The target is kinesin light chain from sordariomyceta.

Target sequence: MLTSIGNLASTFWKQGRWEEAEKLNIRVLEARKTKLGANHPDTLVSMGNLASTYRIQGRWKEAEKLEVQALEMSKMKLGTDHPDTLASMNDLAGIYWDSTRFEEAKTLMRHCVQLRGVRLGDKHLDYLSAAKTLARWES

Starting nanobody, numbered sequentially rather than by an antibody scheme: EVQLVESGGGVVQPGGSLRLSCVASRITFNSFAMAWYRQTPGNQRDWLATIYLTGFTLYADSVKGRFTVSRDNAKNTVYLQMNSLRPEDTALYYCRDSTNDYWGQGTLVTVSS

In silico complex, binder last:
């Protein structure tokens, strides 16, 4: 049930129905906090999904609050090099960038690119995506 | 209510050192990121350093290698150790709880002979 609600939220998000996506993402997040706990990896993914919705709405303070929490808890539960931790790092850098915090964004993205390179190698799509983004921000 | 109070500012000669402190008024906040900024007259606040709850740190290029941020969560305190100070480091220094968007009132650092 929660996965189906999450999939619908993603569909709304892709359709630009961000307020509807937000409502569903909040429902999933709250249910996962109750059922699995605030620090469970699935709960952390839900935090990132809601942060992504806030980010595209231009609600950068709300997005940052959730993504920083998701990142730090992911480091504690899964480790610094875990793909989900690196995804949160990438997304937090994006929030910094969108909110015109350019040096913070570039500094964090450099770390993300470095860690993805070590963890995944320089041909992995996640590494290439982060590296391309960083190159655009530094040009 | 959360209040951030910076201290430790003052006048120092070039090449000198200062240690700034930022104390939060209460423990109930779940701040995952604390940051230092500085501001000169007529300019926006410049980001200097962030320290995350797990101890991970980021530094602006202008201060990397000279400034060190640290935190003592038991005391709700964040520190900025500033070494090899230069006249261009003269500014009002602010602590920020980046997670909850709280700002301190600032502490003045003047680097002059």

All structures and binding effects here, however plausible, were computed rather than measured.

## Design 1: positions 31 and 54

With S to T at position 31 and T to M at position 54, predicted binding was far weaker than for the starting nanobody. No reliable pose emerged. In the binder, S31 in CDR1 had made no steady contact, whereas T54 in CDR2 had hydrogen-bonded to target E72 and rested against K75 and M76. Methionine lacks threonine's hydroxyl, a possible cost.

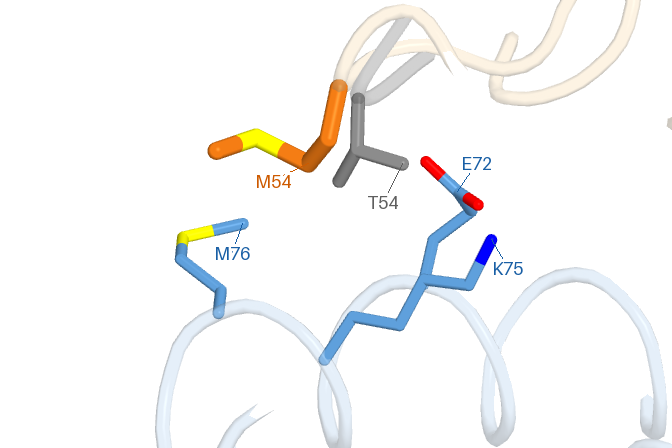
T to M at position 54 near target E72, K75 and M76, with the old side chain gray, the new one orange and target residues blue. Dashes in these pictures mark polar contacts in a single prediction; the text goes by what most predictions agree on, which may be fewer bonds.

## Design 2: positions 52 and 56

When Y to D at position 52 and F to L at position 56 were introduced, the computed verdict was severe impairment, with no dependable pose. Both sat in CDR2, where Y52 had lain against target V68 and E72 and hydrogen-bonded to Y96, while F56 touched target H111. Aspartate near E72 may have brought charge repulsion.

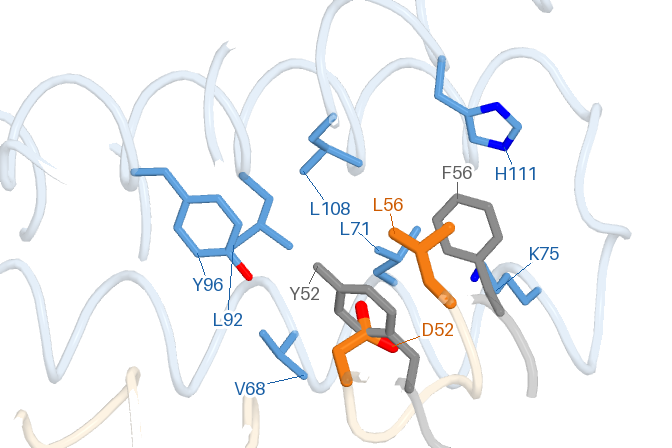
Y to D at position 52 and F to L at position 56, with target V68, Y96 and H111.

## Design 3: positions 32, 53, 56 and 101

Next came F to I at position 32, L to V at position 53, F to W at position 56 and D to L at position 101. They hurt predicted binding badly and left the pose uncertain. Binder F32 had covered target V68, Q69, E72 and M73, and binder L53 had touched M76. Leucine could not replace the salt bridge from CDR3's D101 to target K61, though no single edit could be blamed.

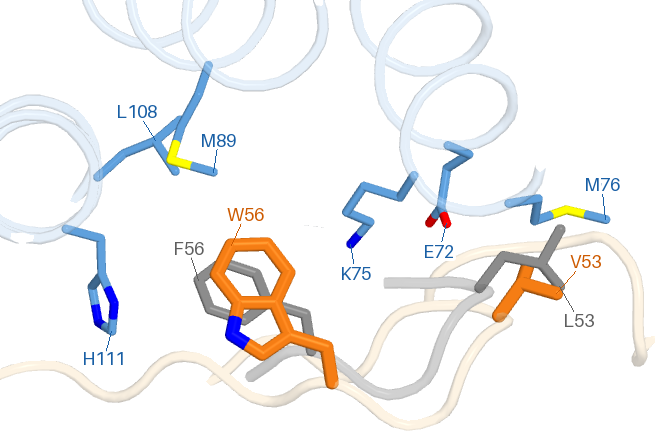
F to W at position 56 and L to V at position 53, with target E72, M76 and H111.

## Design 4: positions 54 and 56

Predicted binding with T to M at position 54 and F to W at position 56 was weaker than for the best design so far. Binder M54 kept the backbone hydrogen bond to target E72 but lost the side-chain one. The larger W56 traded target H111 for L71, K75 and L108, while binder F32 and L53 lost contacts.

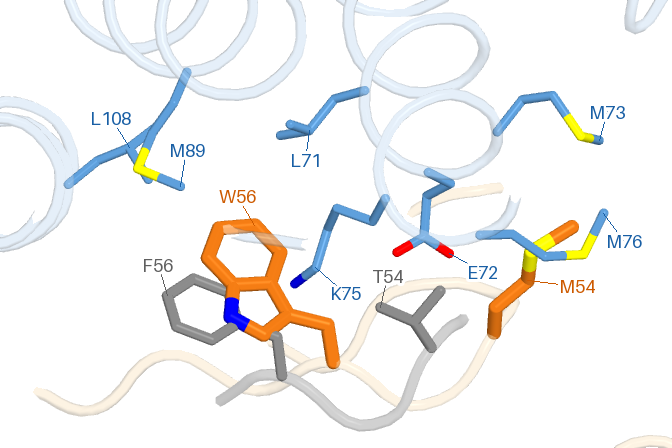
T to M at position 54 and F to W at position 56, with target L71, E72, K75 and L108.

## Design 5: positions 50 and 56

Introducing T to Y at position 50 and F to W at position 56 impaired modelled binding. In CDR2, T50 had only grazed target E104, but tyrosine reached target Y96 and hydrogen-bonded to R101 and E104. W56 also gained contacts. However, binder Y52 lost its hydrogen bond to target Y96, and F32 and L53 lost packing, suggesting that the larger rings disturbed their neighbors.

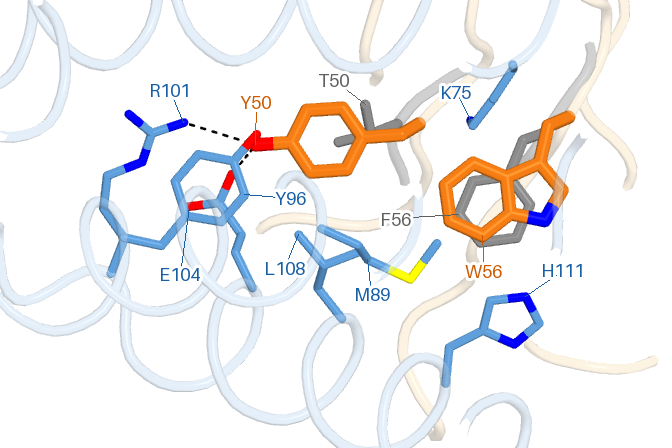
T to Y at position 50 and F to W at position 56, with target Y96, R101, E104 and H111.

## Design 6: positions 50 and 54

Consider T to Y at position 50 with T to M at position 54. The pair greatly weakened predicted binding. Both replaced small CDR2 threonines with bulkier residues, but without a trustworthy pose, contacts could not explain the result.

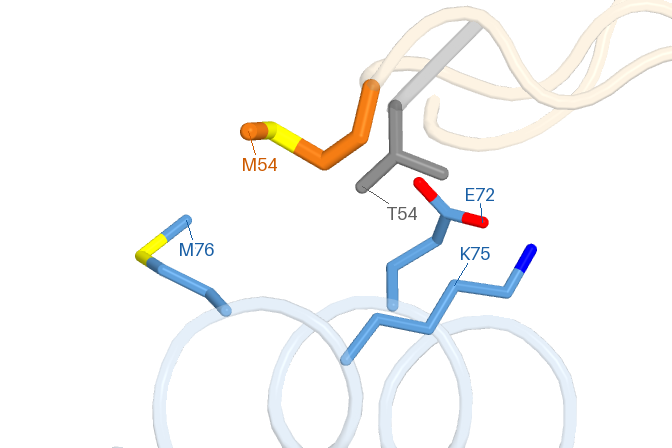
T to M at position 54, with target E72, K75 and M76.

## Design 7: positions 28 and 59

With T to D at position 28 and Y to T at position 59, predicted binding was stronger, and both edits were carried forward. Contacts did not explain this. Binder position 28 in CDR1 still made no steady contact, and position 59 in CDR2 still only brushed target T107.

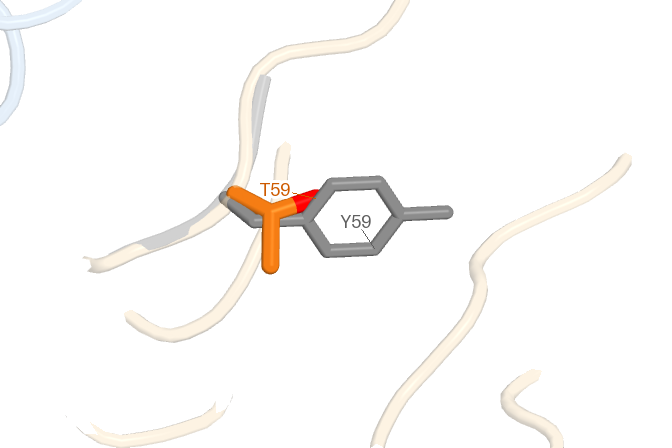
Y to T at position 59, with no target residue near enough to draw.

## Design 8: positions 54 and 56

When T to M at position 54 and F to W at position 56 were added to this background, the computed verdict was little change, and neither was kept. The pose shifted, and binder W56 spread across target L71, E72, K75, L92 and L108. That gain may have been offset by lost hydrogen bonds, from the side chain at binder position 54 to target E72 and from framework D61 to target E103.

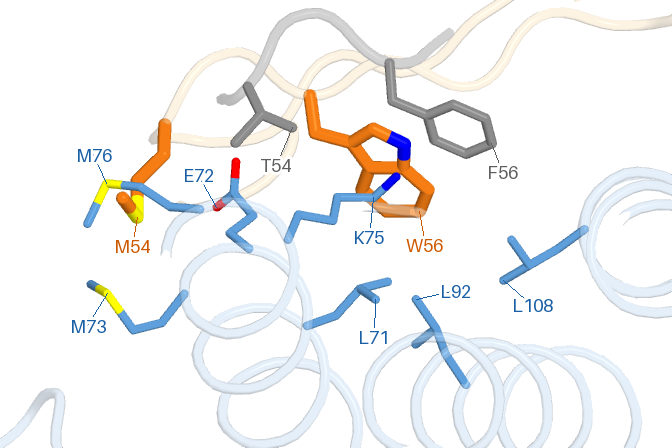
T to M at position 54 and F to W at position 56, with target L71, E72, K75 and L92.

## Design 9: positions 50 and 56

T to Y at position 50 and F to W at position 56 also returned, and they hurt predicted binding severely. Binder Y50 again bonded to target R101 and E104, and W56 added contact with K75. But binder Y52 lost its hold on target V68 and Y96, which may have outweighed those gains.

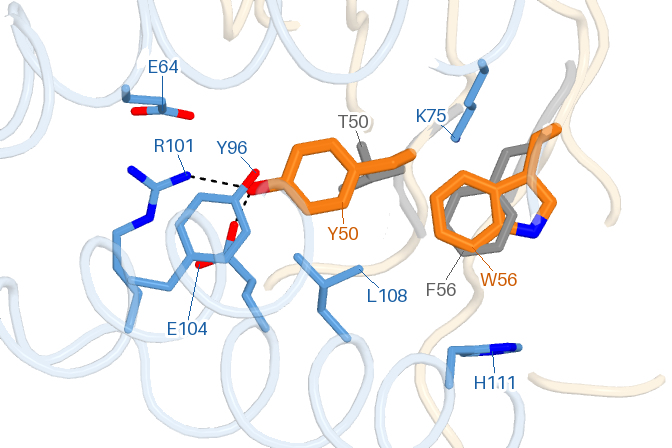
T to Y at position 50 and F to W at position 56, with target K75, Y96, R101 and E104.

## Design 10: positions 58 and 98

Modelled binding with L to F at position 58 and S to G at position 98 was weaker than for the best design so far. In CDR2, F58 met the same target residues as leucine had, T107 and L108, while CDR3 position 98 still only skimmed target E64. Framework Y37 gained a hydrogen bond to target R101 and binder T54 lost packing against E72, leaving no clear explanation.

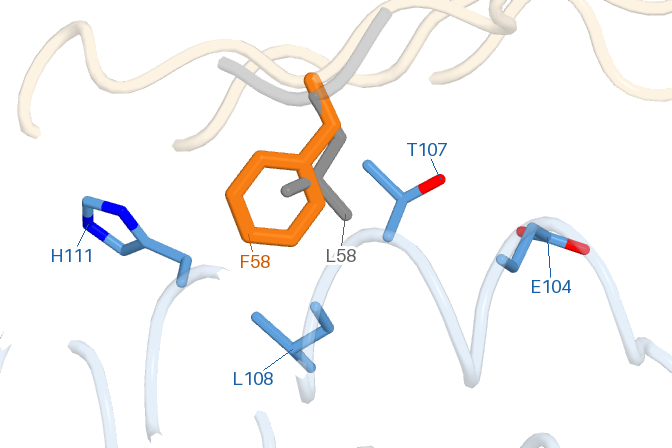
L to F at position 58, with target T107 and L108.

## Design 11: positions 33, 53, 54 and 56

With A to I at position 33, L to M at position 53, T to M at position 54 and F to W at position 56, the predicted verdict was improvement. All four were carried forward.

The pose shifted. I33 in CDR1 reached target E64, and binder M53 settled against V68. Binder W56 covered target L71, E72, K75, L92 and L108, adding a backbone hydrogen bond to E72. Binder S98 bonded to target K61, although binder R96 approached that like charge and F32 lost contacts. Since the edits at 54 and 56 alone had made little difference in design 8, the longer nonpolar side chains at 33 and 53 probably contributed, singly or together.

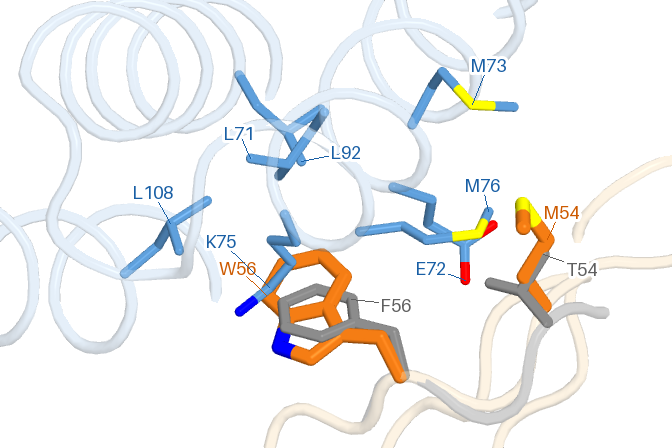
T to M at position 54 and F to W at position 56, with target L71, E72 and L92 and the old binder laid onto the new pose.

## Design 12: positions 50 and 101

Now take T to Y at position 50 with D to G at position 101. Predicted binding hardly changed, and neither was kept. Binder Y50 bonded to target R101 and E104, while glycine gave up the salt bridge to target K61, and binder R96 no longer sat near that lysine. Gains and losses may have cancelled.

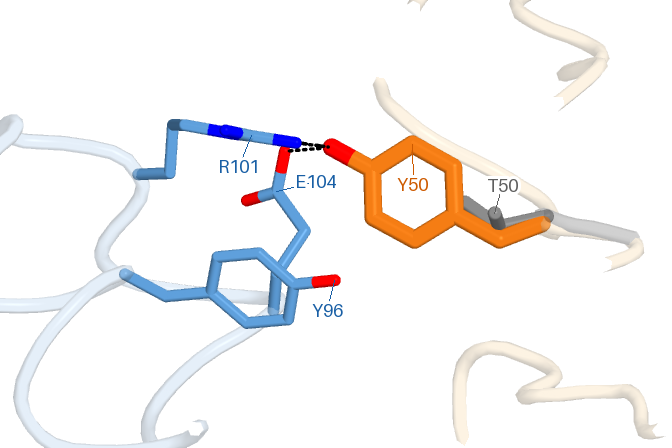
T to Y at position 50, with target Y96, R101 and E104.

## Design 13: positions 50 and 54

Predicted binding with T to Y at position 50 and M to L at position 54 was stronger than for the best design so far, and both edits were kept. Binder L54 retained the backbone bond to target E72 but no longer touched M76. Y50 made its familiar contacts, and unlike in designs 5 and 9, binder Y52 kept its bond to target Y96. The altered pose may have accommodated both tyrosines, though neither edit was tested alone.

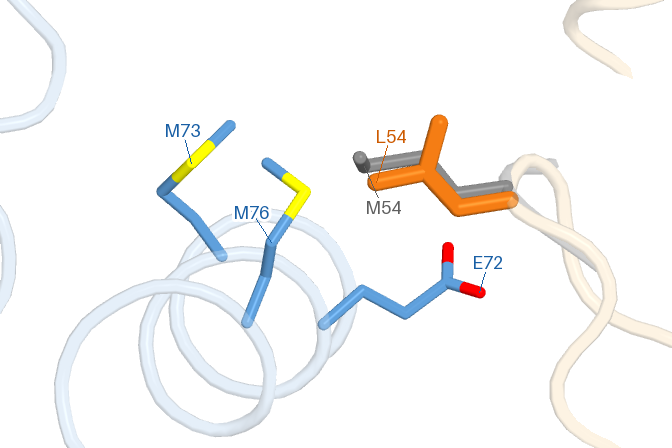
M to L at position 54, with target E72, M73 and M76.

## Design 14: positions 50 and 52

Introducing Y to T at position 50 and Y to S at position 52 sharply impaired computed binding, and no convincing pose remained. Both replacements kept a hydroxyl but were probably too short to reproduce the tyrosines' packing and bonds to target Y96, R101 and E104.

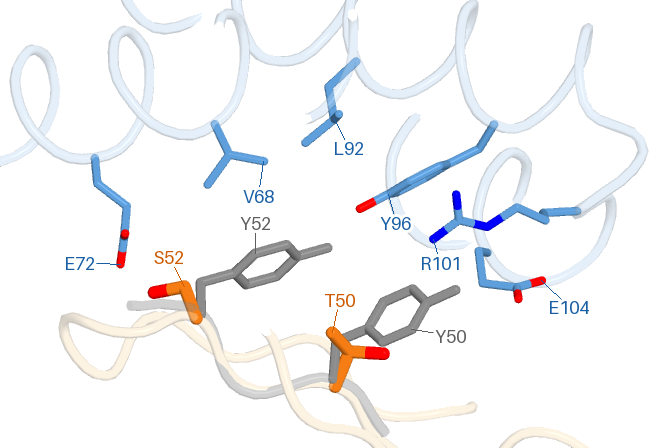
Y to T at position 50 and Y to S at position 52, laid onto the earlier pose, with target Y96, R101 and E104.

## Design 15: positions 50, 52, 54 and 59

Next were Y to S at position 50, Y to I at position 52, L to F at position 54 and T to S at position 59. They hurt predicted binding greatly and gave no reliable pose. Losing both binder tyrosines was again a plausible cause, though phenylalanine might also have crowded target E72.

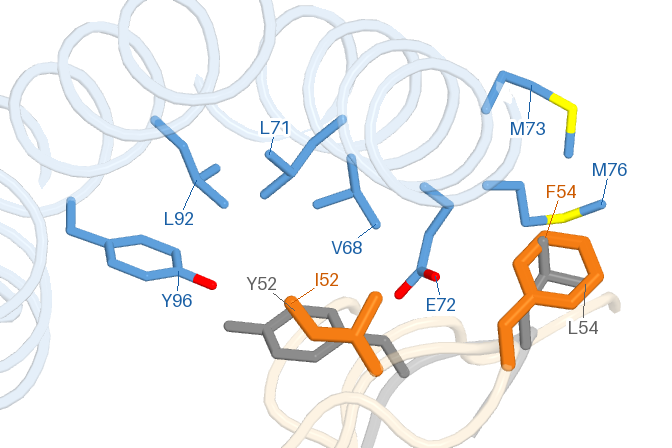
Y to I at position 52 and L to F at position 54, with target V68, E72 and Y96.

## Design 16: positions 50, 56, 98 and 101

With Y to L at position 50, W to K at position 56, S to N at position 98 and D to S at position 101, modelled binding was far weaker and the pose unresolved. Leucine could not form Y50's side-chain hydrogen bonds, lysine may have suited the target's leucines and K75 poorly, and serine removed the charge paired with target K61.

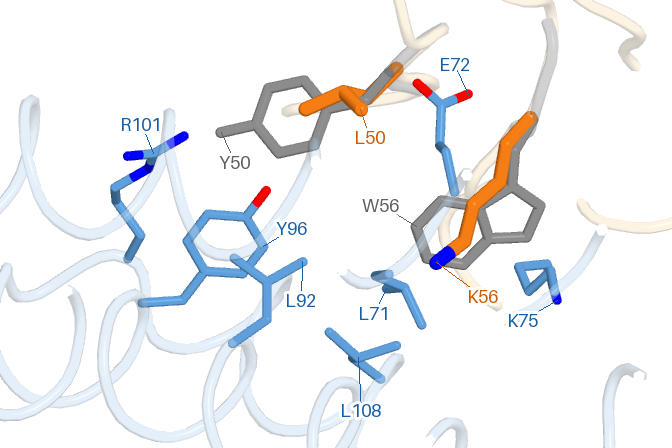
Y to L at position 50 and W to K at position 56, laid onto the earlier pose, with target K75, L92 and R101.

## What the predictions favored

Design 13 was the best overall, with a confidently modelled interface and far stronger predicted binding than the start. It carried D28, I33, Y50, M53, L54, W56 and T59.

Final sequence: EVQLVESGGGVVQPGGSLRLSCVASRIDFNSFIMAWYRQTPGNQRDWLAYIYMLGWTLTADSVKGRFTVSRDNAKNTVYLQMNSLRPEDTALYYCRDSTNDYWGQGTLVTVSS

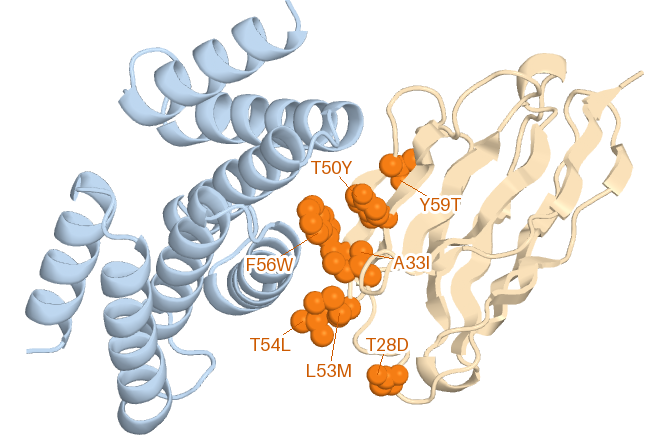
The final complex, with the target pale blue, the binder pale orange and side chains that differ from the start as orange spheres.

On this largely helical surface, the predictions favored an interface built around CDR2. Binder tyrosines at 50 and 52 supplied rings for packing and hydroxyls for bonding to target Y96, R101 and E104. Tryptophan at 56 covered target L71, L92 and L108, while the backbone of binder residues 53 to 56 bonded to target E72.

Around this core, the favored design had nonpolar side chains at 33, 53, 54 and 58, with framework W47 against target E103, E104 and T107. Binder D61 and D101 paired with target R110 and K61, respectively, and binder S98 bonded to K61 through the backbone.

The predictions argued against replacing Y52, although it was never edited alone, and against adding bulk that displaced existing contacts. Y50 and W56 were favored together only after neighboring residues had changed and the pose had shifted.